# Side-chain swaps in a minibinder against a bacterial GIY-YIG protein

A surface that mixes positive charge with exposed hydrocarbon asks a binder to cover nonpolar groups without leaving the neighbouring charges cut off from both water and a partner. The site considered here, on a bacterial GIY-YIG domain-containing protein, is of this kind, with arginines and lysines lying among isoleucines and aromatic rings. The binder is a helical protein of 94 residues.

Target sequence: MYYVYIIYSQKLKSKYIGYSDNIKRRVVEHQNGKSRYTKKTDDWQLVYYEGFINKSDARIEEIFLKSGKGQERIKYLLKNYFI

Starting binder: HLIASGNLILTKEEAEIATLQVPAAIEDDYTREDLRAVTAHHMNLSEEEISEAVLVLEGAIEEVKKILEEDPDMTEDETREEALKFFKKHVKIQ

Predicted complex (target, then binder):
Amino acid sequence: MYYVYIIYSQKLKSKYIGYSDNIKRRVVEHQNGKSRYTKKTDDWQLVYYEGFINKSDARIEEIFLKSGKGQERIKYLLKNYFI
Amino acid sequence: HLIASGNLILTKEEAEIATLQVPAAIEDDYTREDLRAVTAHHMNLSEEEISEAVLVLEGAIEEVKKILEEDPDMTEDETREEALKFFKKHVKIQ
Repeated sequence: MYYVYIIYSQKLKSKYIGYSDNIKRRVVEHQNGKSRYTKKTDDWQLVYYEGFINKSDARIEEIFLKSGKGQERIKYLLKNYFI
Repeated sequence: HLIASGNLILTKEEAEIATLQVPAAIEDDYTREDLRAVTAHHMNLSEEEISEAVLVLEGAIEEVKKILEEDPDMTEDETREEALKFFKKHVKIQ
């Protein structure tokens, strides 16, 4: 199973969209500064994920969610979590 | 509407998708197969054009990795902008 996930930092008021086959491990890596784009803070929390049987479908979705059109979908998904 | 013979032409939306792959690929070690799958899905390209786009993406990834060695605190957005500079040298964006 291949996952696309969203983590959020209250300190930074920002989100990060990533891919992993092990979300629990990956979220800990973000919290421990092991990832280039998320190392400025340690308060990352998982707020959304989706799973795919096919790796390519997960990669395709990751890039879509990072796009401008994907940001519209994220507003829908997280409507009640952060304002 | 332009069709490039041997020159890749992307829309602005397609170029956004293409260059978003660069920081993701550096973070998560995308394979050529990963780059091809994302490119083929999000862009309206022939098989030959997909192959050309993947080669440009691989070149951008290598160039941006060099930049990151000298400026390791670049954000994801800054990394994508560097990739876009490389892309503009090899692809026409309309």

All structures, and the effect of every swap, come from computational prediction and are not measured. Each mutant is made from and compared with the parent, meaning the best design up to that point, and its swaps are carried forward only if it becomes the new parent.

## 1. Pro23 and Asp28

Methionine in place of Pro23, with tyrosine in place of Asp28, is predicted to weaken binding. Methionine rests against target Tyr37, as proline does. The new tyrosine reaches target Tyr19 and keeps the backbone hydrogen bond to target Arg59, but cannot reproduce the aspartate's salt bridge with target Arg26. Salt bridges to target Lys39 and Lys66 also disappear, so lost charge pairing is a plausible cause.

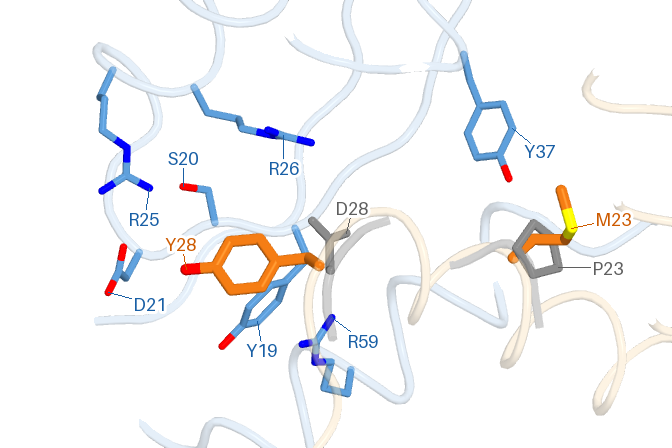
Tyrosine in place of Asp28 and methionine in place of Pro23, with old side chains gray, new ones orange, and target residues, including Tyr19, Arg26, Tyr37 and Arg59, blue. Dashes in these pictures mark polar contacts in a single prediction; the text counts only contacts that most of the models share.

## 2. Asp28 and Glu76

With tryptophan in place of Asp28 and methionine in place of Glu76, predicted binding is much weaker. The indole lies against target Gly18, Tyr19 and Arg26 and hydrogen-bonds to target Glu62, while methionine preserves contact with target Tyr37. The added packing apparently fails to compensate for the acids' salt bridges with target Arg26 and Lys66.

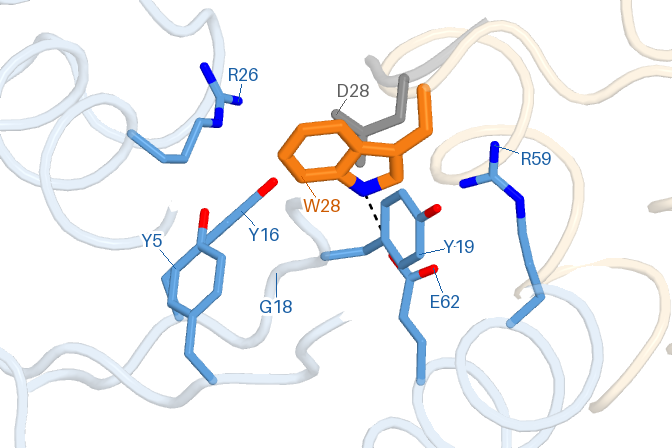
Tryptophan in place of Asp28, near target Gly18, Tyr19, Arg26, Arg59 and Glu62.

## 3. Val38 and His41

Alanine in place of Val38 and arginine in place of His41 are together predicted to weaken binding. In the binder's second helix, valine sits against target Arg59, Ile60 and Ile63, whereas alanine only grazes the isoleucines. Arginine takes over histidine's contact with target Ile60. Thinner nonpolar packing is a likely explanation, especially as binder Ile17 also loses target Ile63, but neither swap is tested alone.

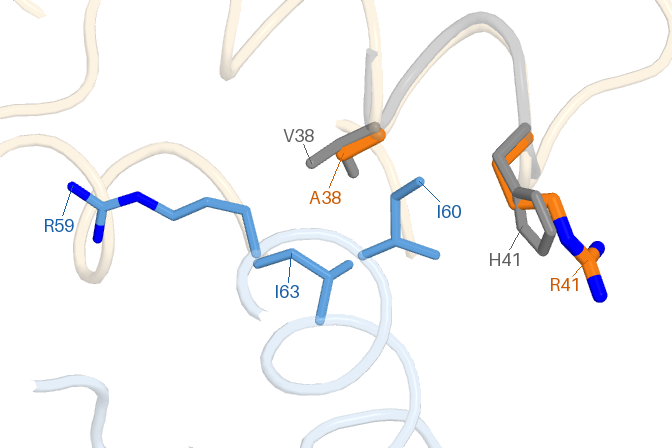
Alanine in place of Val38 and arginine in place of His41, beside target Arg59, Ile60 and Ile63.

## 4. Thr79

Valine in place of Thr79 leaves predicted binding essentially unchanged, and the parent stays. Both side chains merely brush target Tyr37, so exchanging a hydroxyl for a methyl probably matters little here. A backbone hydrogen bond appears between binder Pro23 and that tyrosine, without evident benefit.

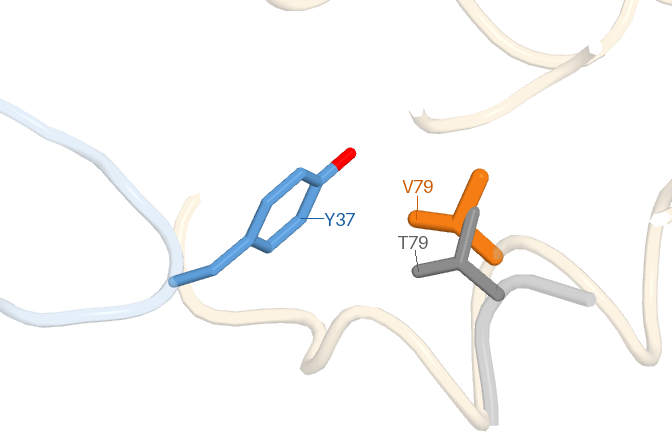
Valine in place of Thr79, near target Tyr37.

## 5. Tyr30

Arginine in place of Tyr30 is predicted to have little effect on binding. This loop position still lies along target Arg59, and its hydrogen bond to target Glu62 becomes a salt bridge. The new positive charge is also close to that of Arg59, which may cancel the gain. Binder Asp28 meanwhile moves its salt bridge from target Arg26 to target Arg59.

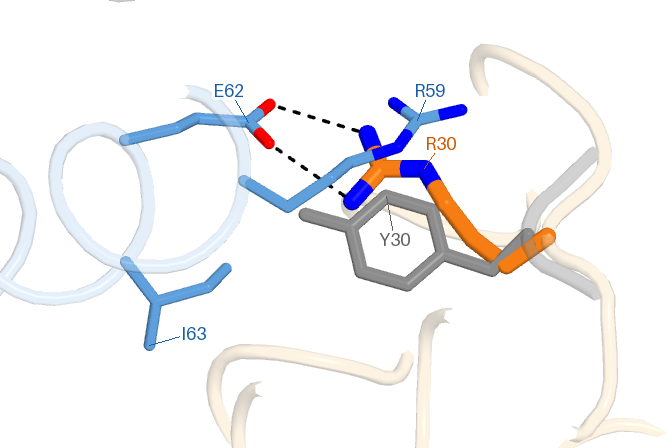
Arginine in place of Tyr30, with target Arg59, Glu62 and Ile63.

## 6. Tyr30 and His42

Methionine in place of Tyr30, combined with phenylalanine in place of His42, is predicted to strengthen binding, and this mutant becomes the parent. Methionine stays against target Arg59 but gives up the hydrogen bond to target Glu62. Histidine touches target Ile60 and Phe64 and hydrogen-bonds to the Ile60 backbone; phenylalanine forgoes that bond and covers target Ile63 as well. A nonpolar ring plausibly suits this hydrophobic patch, although methionine may share the credit.

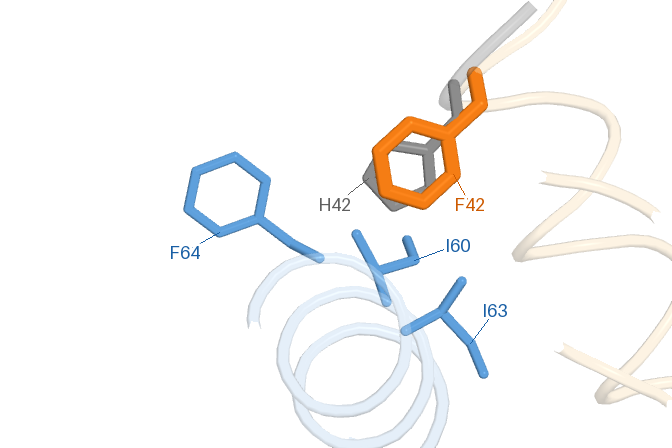
Phenylalanine in place of His42, with target Ile60, Ile63 and Phe64.

## 7. Glu27 and Phe42

Histidine in place of Glu27 and isoleucine in place of Phe42 sharply weaken predicted binding. Histidine hydrogen-bonds to target Tyr16, Arg26 and Ser35, but the glutamate's salt bridge with Arg26 is gone. Isoleucine, shorter than phenylalanine, loses target Ile60 and Phe64 and scarcely reaches target Ile63. Either loss could account for the decline.

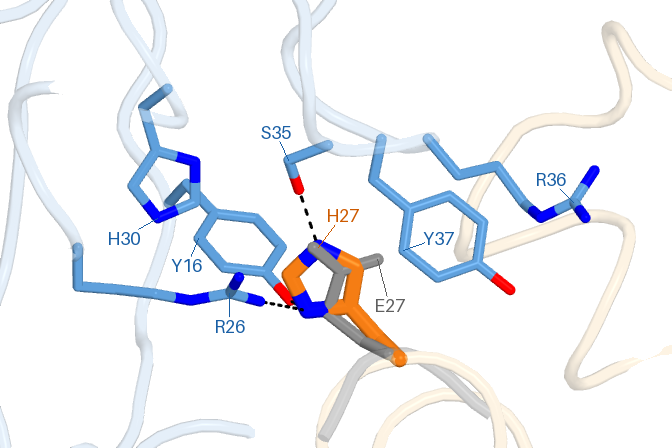
Histidine in place of Glu27, among target Tyr16, Arg26, Ser35 and Tyr37.

## 8. Gln21 and Ile26

With methionine in place of Gln21 and valine in place of Ile26, binding is predicted to strengthen, and both swaps pass into the new parent. Methionine meets target Ile63 as glutamine does, but without bringing a polar amide to a hydrocarbon surface, which may be the advantage. Binder position 26 remains at the fringe of target Arg36 and Tyr37, and its share of the effect is unknown. Binder Met30 now also reaches target Ile63, while target Arg59 exchanges a salt bridge with binder Asp34 for hydrogen bonds to the binder backbone at Ala24 and Asp29.

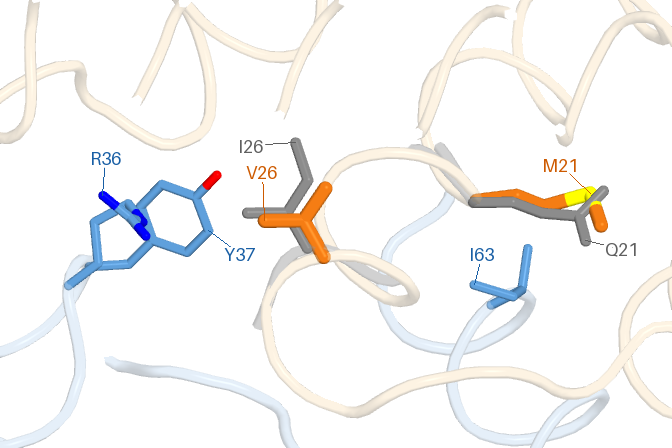
Methionine in place of Gln21 and valine in place of Ile26, with target Arg36, Tyr37 and Ile63.

## 9. Pro23

Leucine in place of Pro23 makes no appreciable difference to predicted binding. It leans on target Tyr37 just as proline does, so the larger side chain seems to add little. Elsewhere, new contacts with target Tyr16 and Tyr19 accompany the loss of polar links to target Arg59 and Lys66.

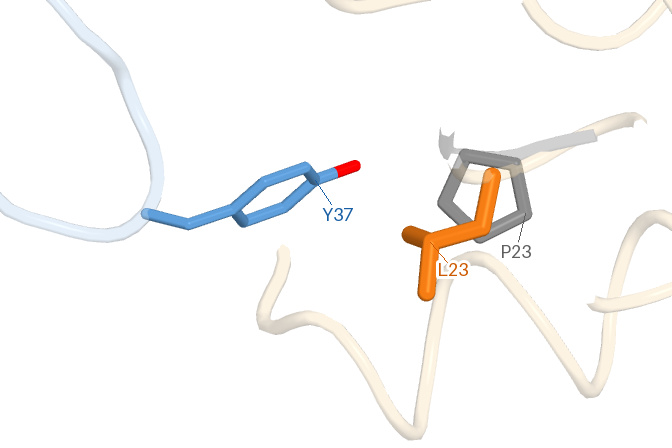
Leucine in place of Pro23, beside target Tyr37.

## 10. Ile17 and Pro23

Glutamine in place of Ile17, with phenylalanine in place of Pro23, is predicted to weaken binding. Isoleucine sits against target Ile63, whereas the polar glutamine makes only glancing contact with it and with target Ser67. Phenylalanine retains the contact with target Tyr37. Poorer cover of Ile63 is a reasonable explanation, though a cost from the bulky ring cannot be excluded.

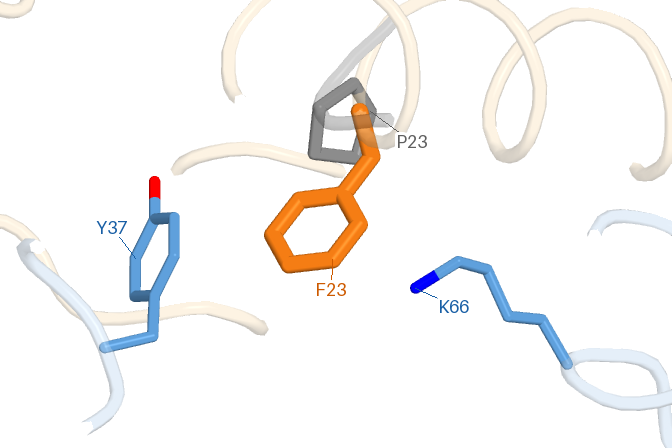
Phenylalanine in place of Pro23, near target Tyr37 and Lys66.

## 11. Asp28 and Met74

Valine in place of Asp28 and valine in place of Met74 give far weaker predicted binding. Binder residue 28 loses its salt bridge with target Arg26 and its backbone hydrogen bond to target Arg59, and now lies by target Lys55 and Ser56, suggesting a shifted pose. Binder residue 74 loses only a faint contact with target Tyr37, so the missing aspartate is the likelier cause.

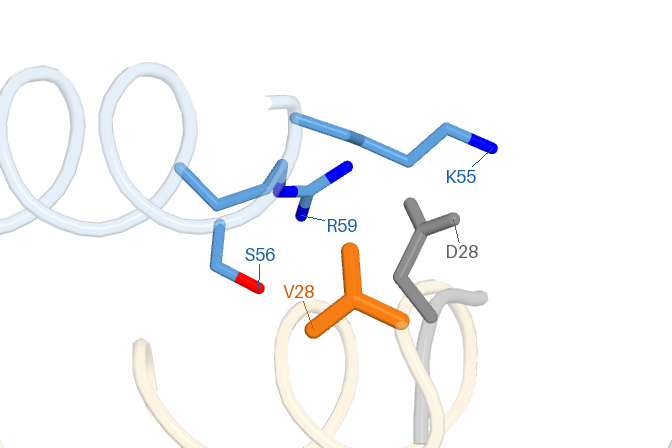
Valine in place of Asp28, with the old binder laid onto the new pose, near target Lys55, Ser56 and Arg59.

## 12. Glu33 and Glu76

With lysine in place of Glu33 and glycine in place of Glu76, predicted binding holds about level. Binder position 33 hardly meets target Ser56 with either charge. Glycine gives up the salt bridge with target Lys66 and most of the contact with target Tyr37, which suggests that these interactions of the binder's fourth helix are dispensable.

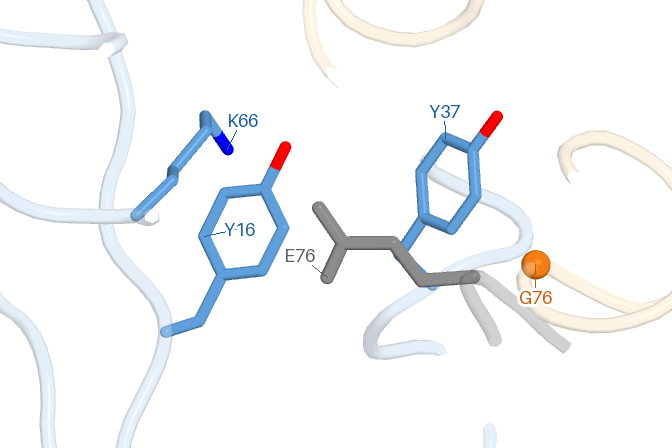
Glycine in place of Glu76, with target Tyr16, Tyr37 and Lys66.

## 13. Glu27

Arginine in place of Glu27 is predicted to weaken binding greatly. Glutamate pairs with target Arg26 and hydrogen-bonds to target Ser35. Arginine instead finds target Glu62 and Tyr16, but puts a positive charge close to target Arg26, Arg59 and Lys66. Binder Asp28 also leaves Arg26 for Arg59. This single swap ties the effect to position 27, probably through lost pairing and added repulsion.

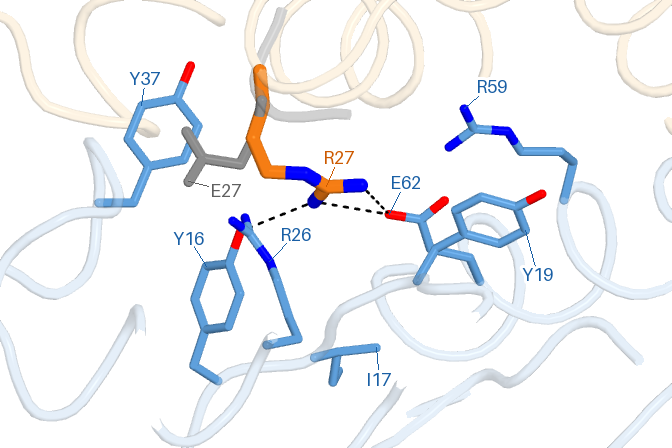
Arginine in place of Glu27, among target Tyr16, Arg26, Tyr37, Arg59 and Glu62.

## 14. Glu27 and Val38

Threonine in place of Glu27 and arginine in place of Val38 severely weaken predicted binding. The binder cannot be placed reliably, so its new contacts are unknown. Judging from the parent, threonine would remove a charge partner of target Arg26, and arginine would bring a long cation to the spot where valine meets target Arg59, Ile60 and Ile63.

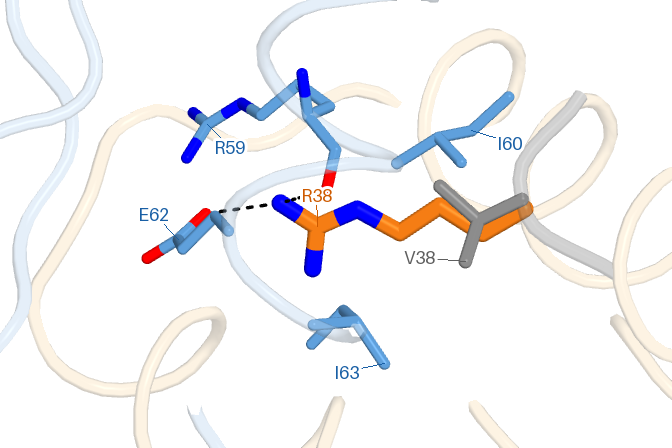
Arginine in place of Val38, with target Arg59, Ile60, Glu62 and Ile63.

## 15. Val38 and Asp73

Phenylalanine in place of Val38, alongside tryptophan in place of Asp73, is predicted to weaken binding substantially. Phenylalanine touches the same target residues as valine, yet binder Ile17 and Met30 both lose target Ile63, as though the larger ring props the surfaces apart. Tryptophan rests on target Lys39 where aspartate forms a salt bridge, a change that may also contribute.

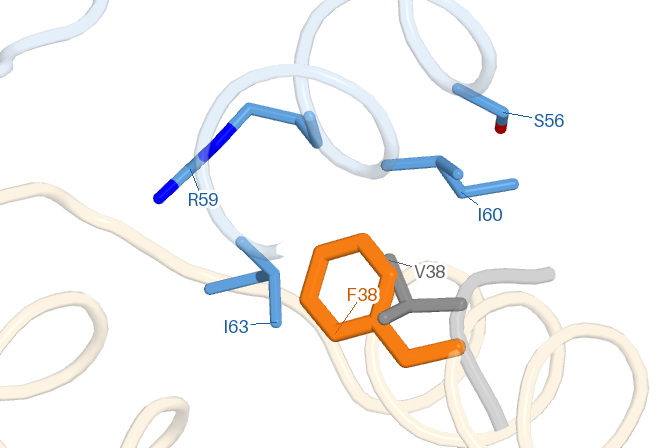
Phenylalanine in place of Val38, near target Ser56, Arg59, Ile60 and Ile63.

## 16. Asp73

Tyrosine in place of Asp73 is roughly neutral for predicted binding. The salt bridge with target Lys39 disappears, and the ring only skims target Lys40. That bridge therefore seems to matter little, which points to phenylalanine at binder position 38 as the likelier problem in mutant 15.

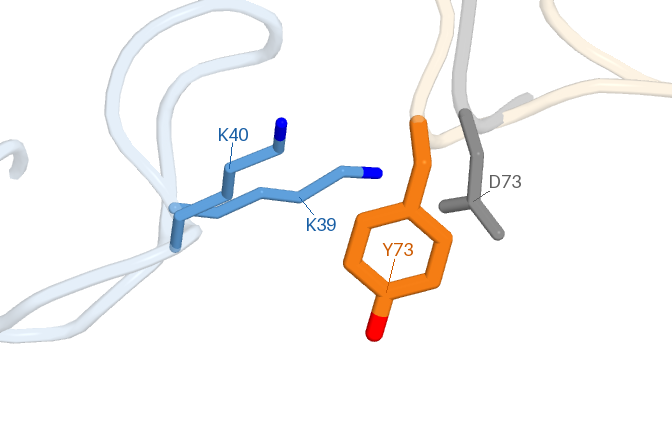
Tyrosine in place of Asp73, beside target Lys39 and Lys40.

## 17. Met30 and Met74

With glutamate in place of Met30 and tryptophan in place of Met74, predicted binding falls steeply. Met30 lies across target Arg59 and Ile63, whereas glutamate, despite its complementary charge, scarcely engages target Lys55 or Arg59. Binder Asp28 shifts its salt bridge from target Arg26 to Arg59 and loses its backbone hydrogen bond. Tryptophan stays peripheral to target Arg36 and Tyr37, so lost packing at binder position 30 seems the more probable cause.

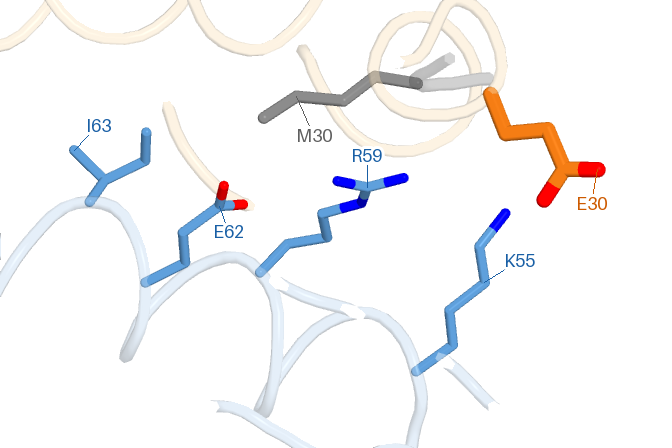
Glutamate in place of Met30, with target Lys55, Arg59, Glu62 and Ile63.

## 18. Pro23

Alanine in place of Pro23 is predicted to strengthen binding, and the swap is kept. Proline's packing against target Tyr37 gives way to a backbone hydrogen bond with that residue, and binder Leu20 gains target Ile63. Each of these contacts also appears in mutants that do not improve, so neither clearly explains the result. Alanine may suit the binder's first helix by removing proline's constraint without adding the bulk of leucine.

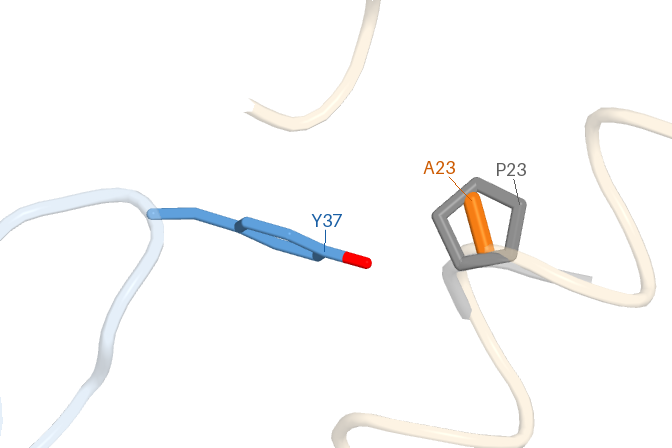
Alanine in place of Pro23, beside target Tyr37.

## The final design and what the target favors

Mutant 18 is the best design overall, with a confidently modelled interface and predicted binding far stronger than at the start. It carries methionine in place of Gln21, alanine in place of Pro23, valine in place of Ile26, methionine in place of Tyr30 and phenylalanine in place of His42.

Final binder: HLIASGNLILTKEEAEIATLMVAAAVEDDMTREDLRAVTAHFMNLSEEEISEAVLVLEGAIEEVKKILEEDPDMTEDETREEALKFFKKHVKIQ

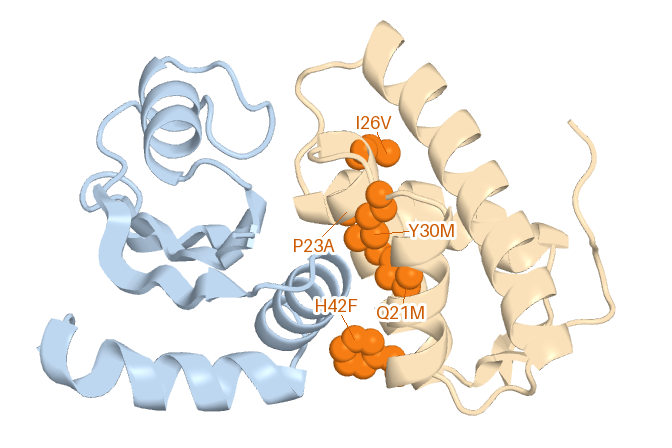
The whole final complex, with the target pale blue, the binder pale orange and the side chains that differ from the start as orange spheres.

The predictions favor acids at binder positions 27 and 28, facing target Arg26. The evidence is most direct for Glu27, since Asp28 is only ever replaced alongside another residue. They also favor nonpolar cover over target Ile60, Ile63 and Phe64, supplied by binder Ile17, Leu20, Met21, Met30, Val38 and Phe42. Size appears to count, with a compact valine at position 38, an aromatic ring at 42 and a small alanine at 23, next to target Tyr37.

Binder positions 33, 73, 76 and 79 look more tolerant, even where a salt bridge is lost. The predictions argue against a positive charge at 27, trading the acid at 28 for packing, shrinking or enlarging Val38, and putting side chains at 17, 30 or 42 that withdraw from the target's hydrophobic patch.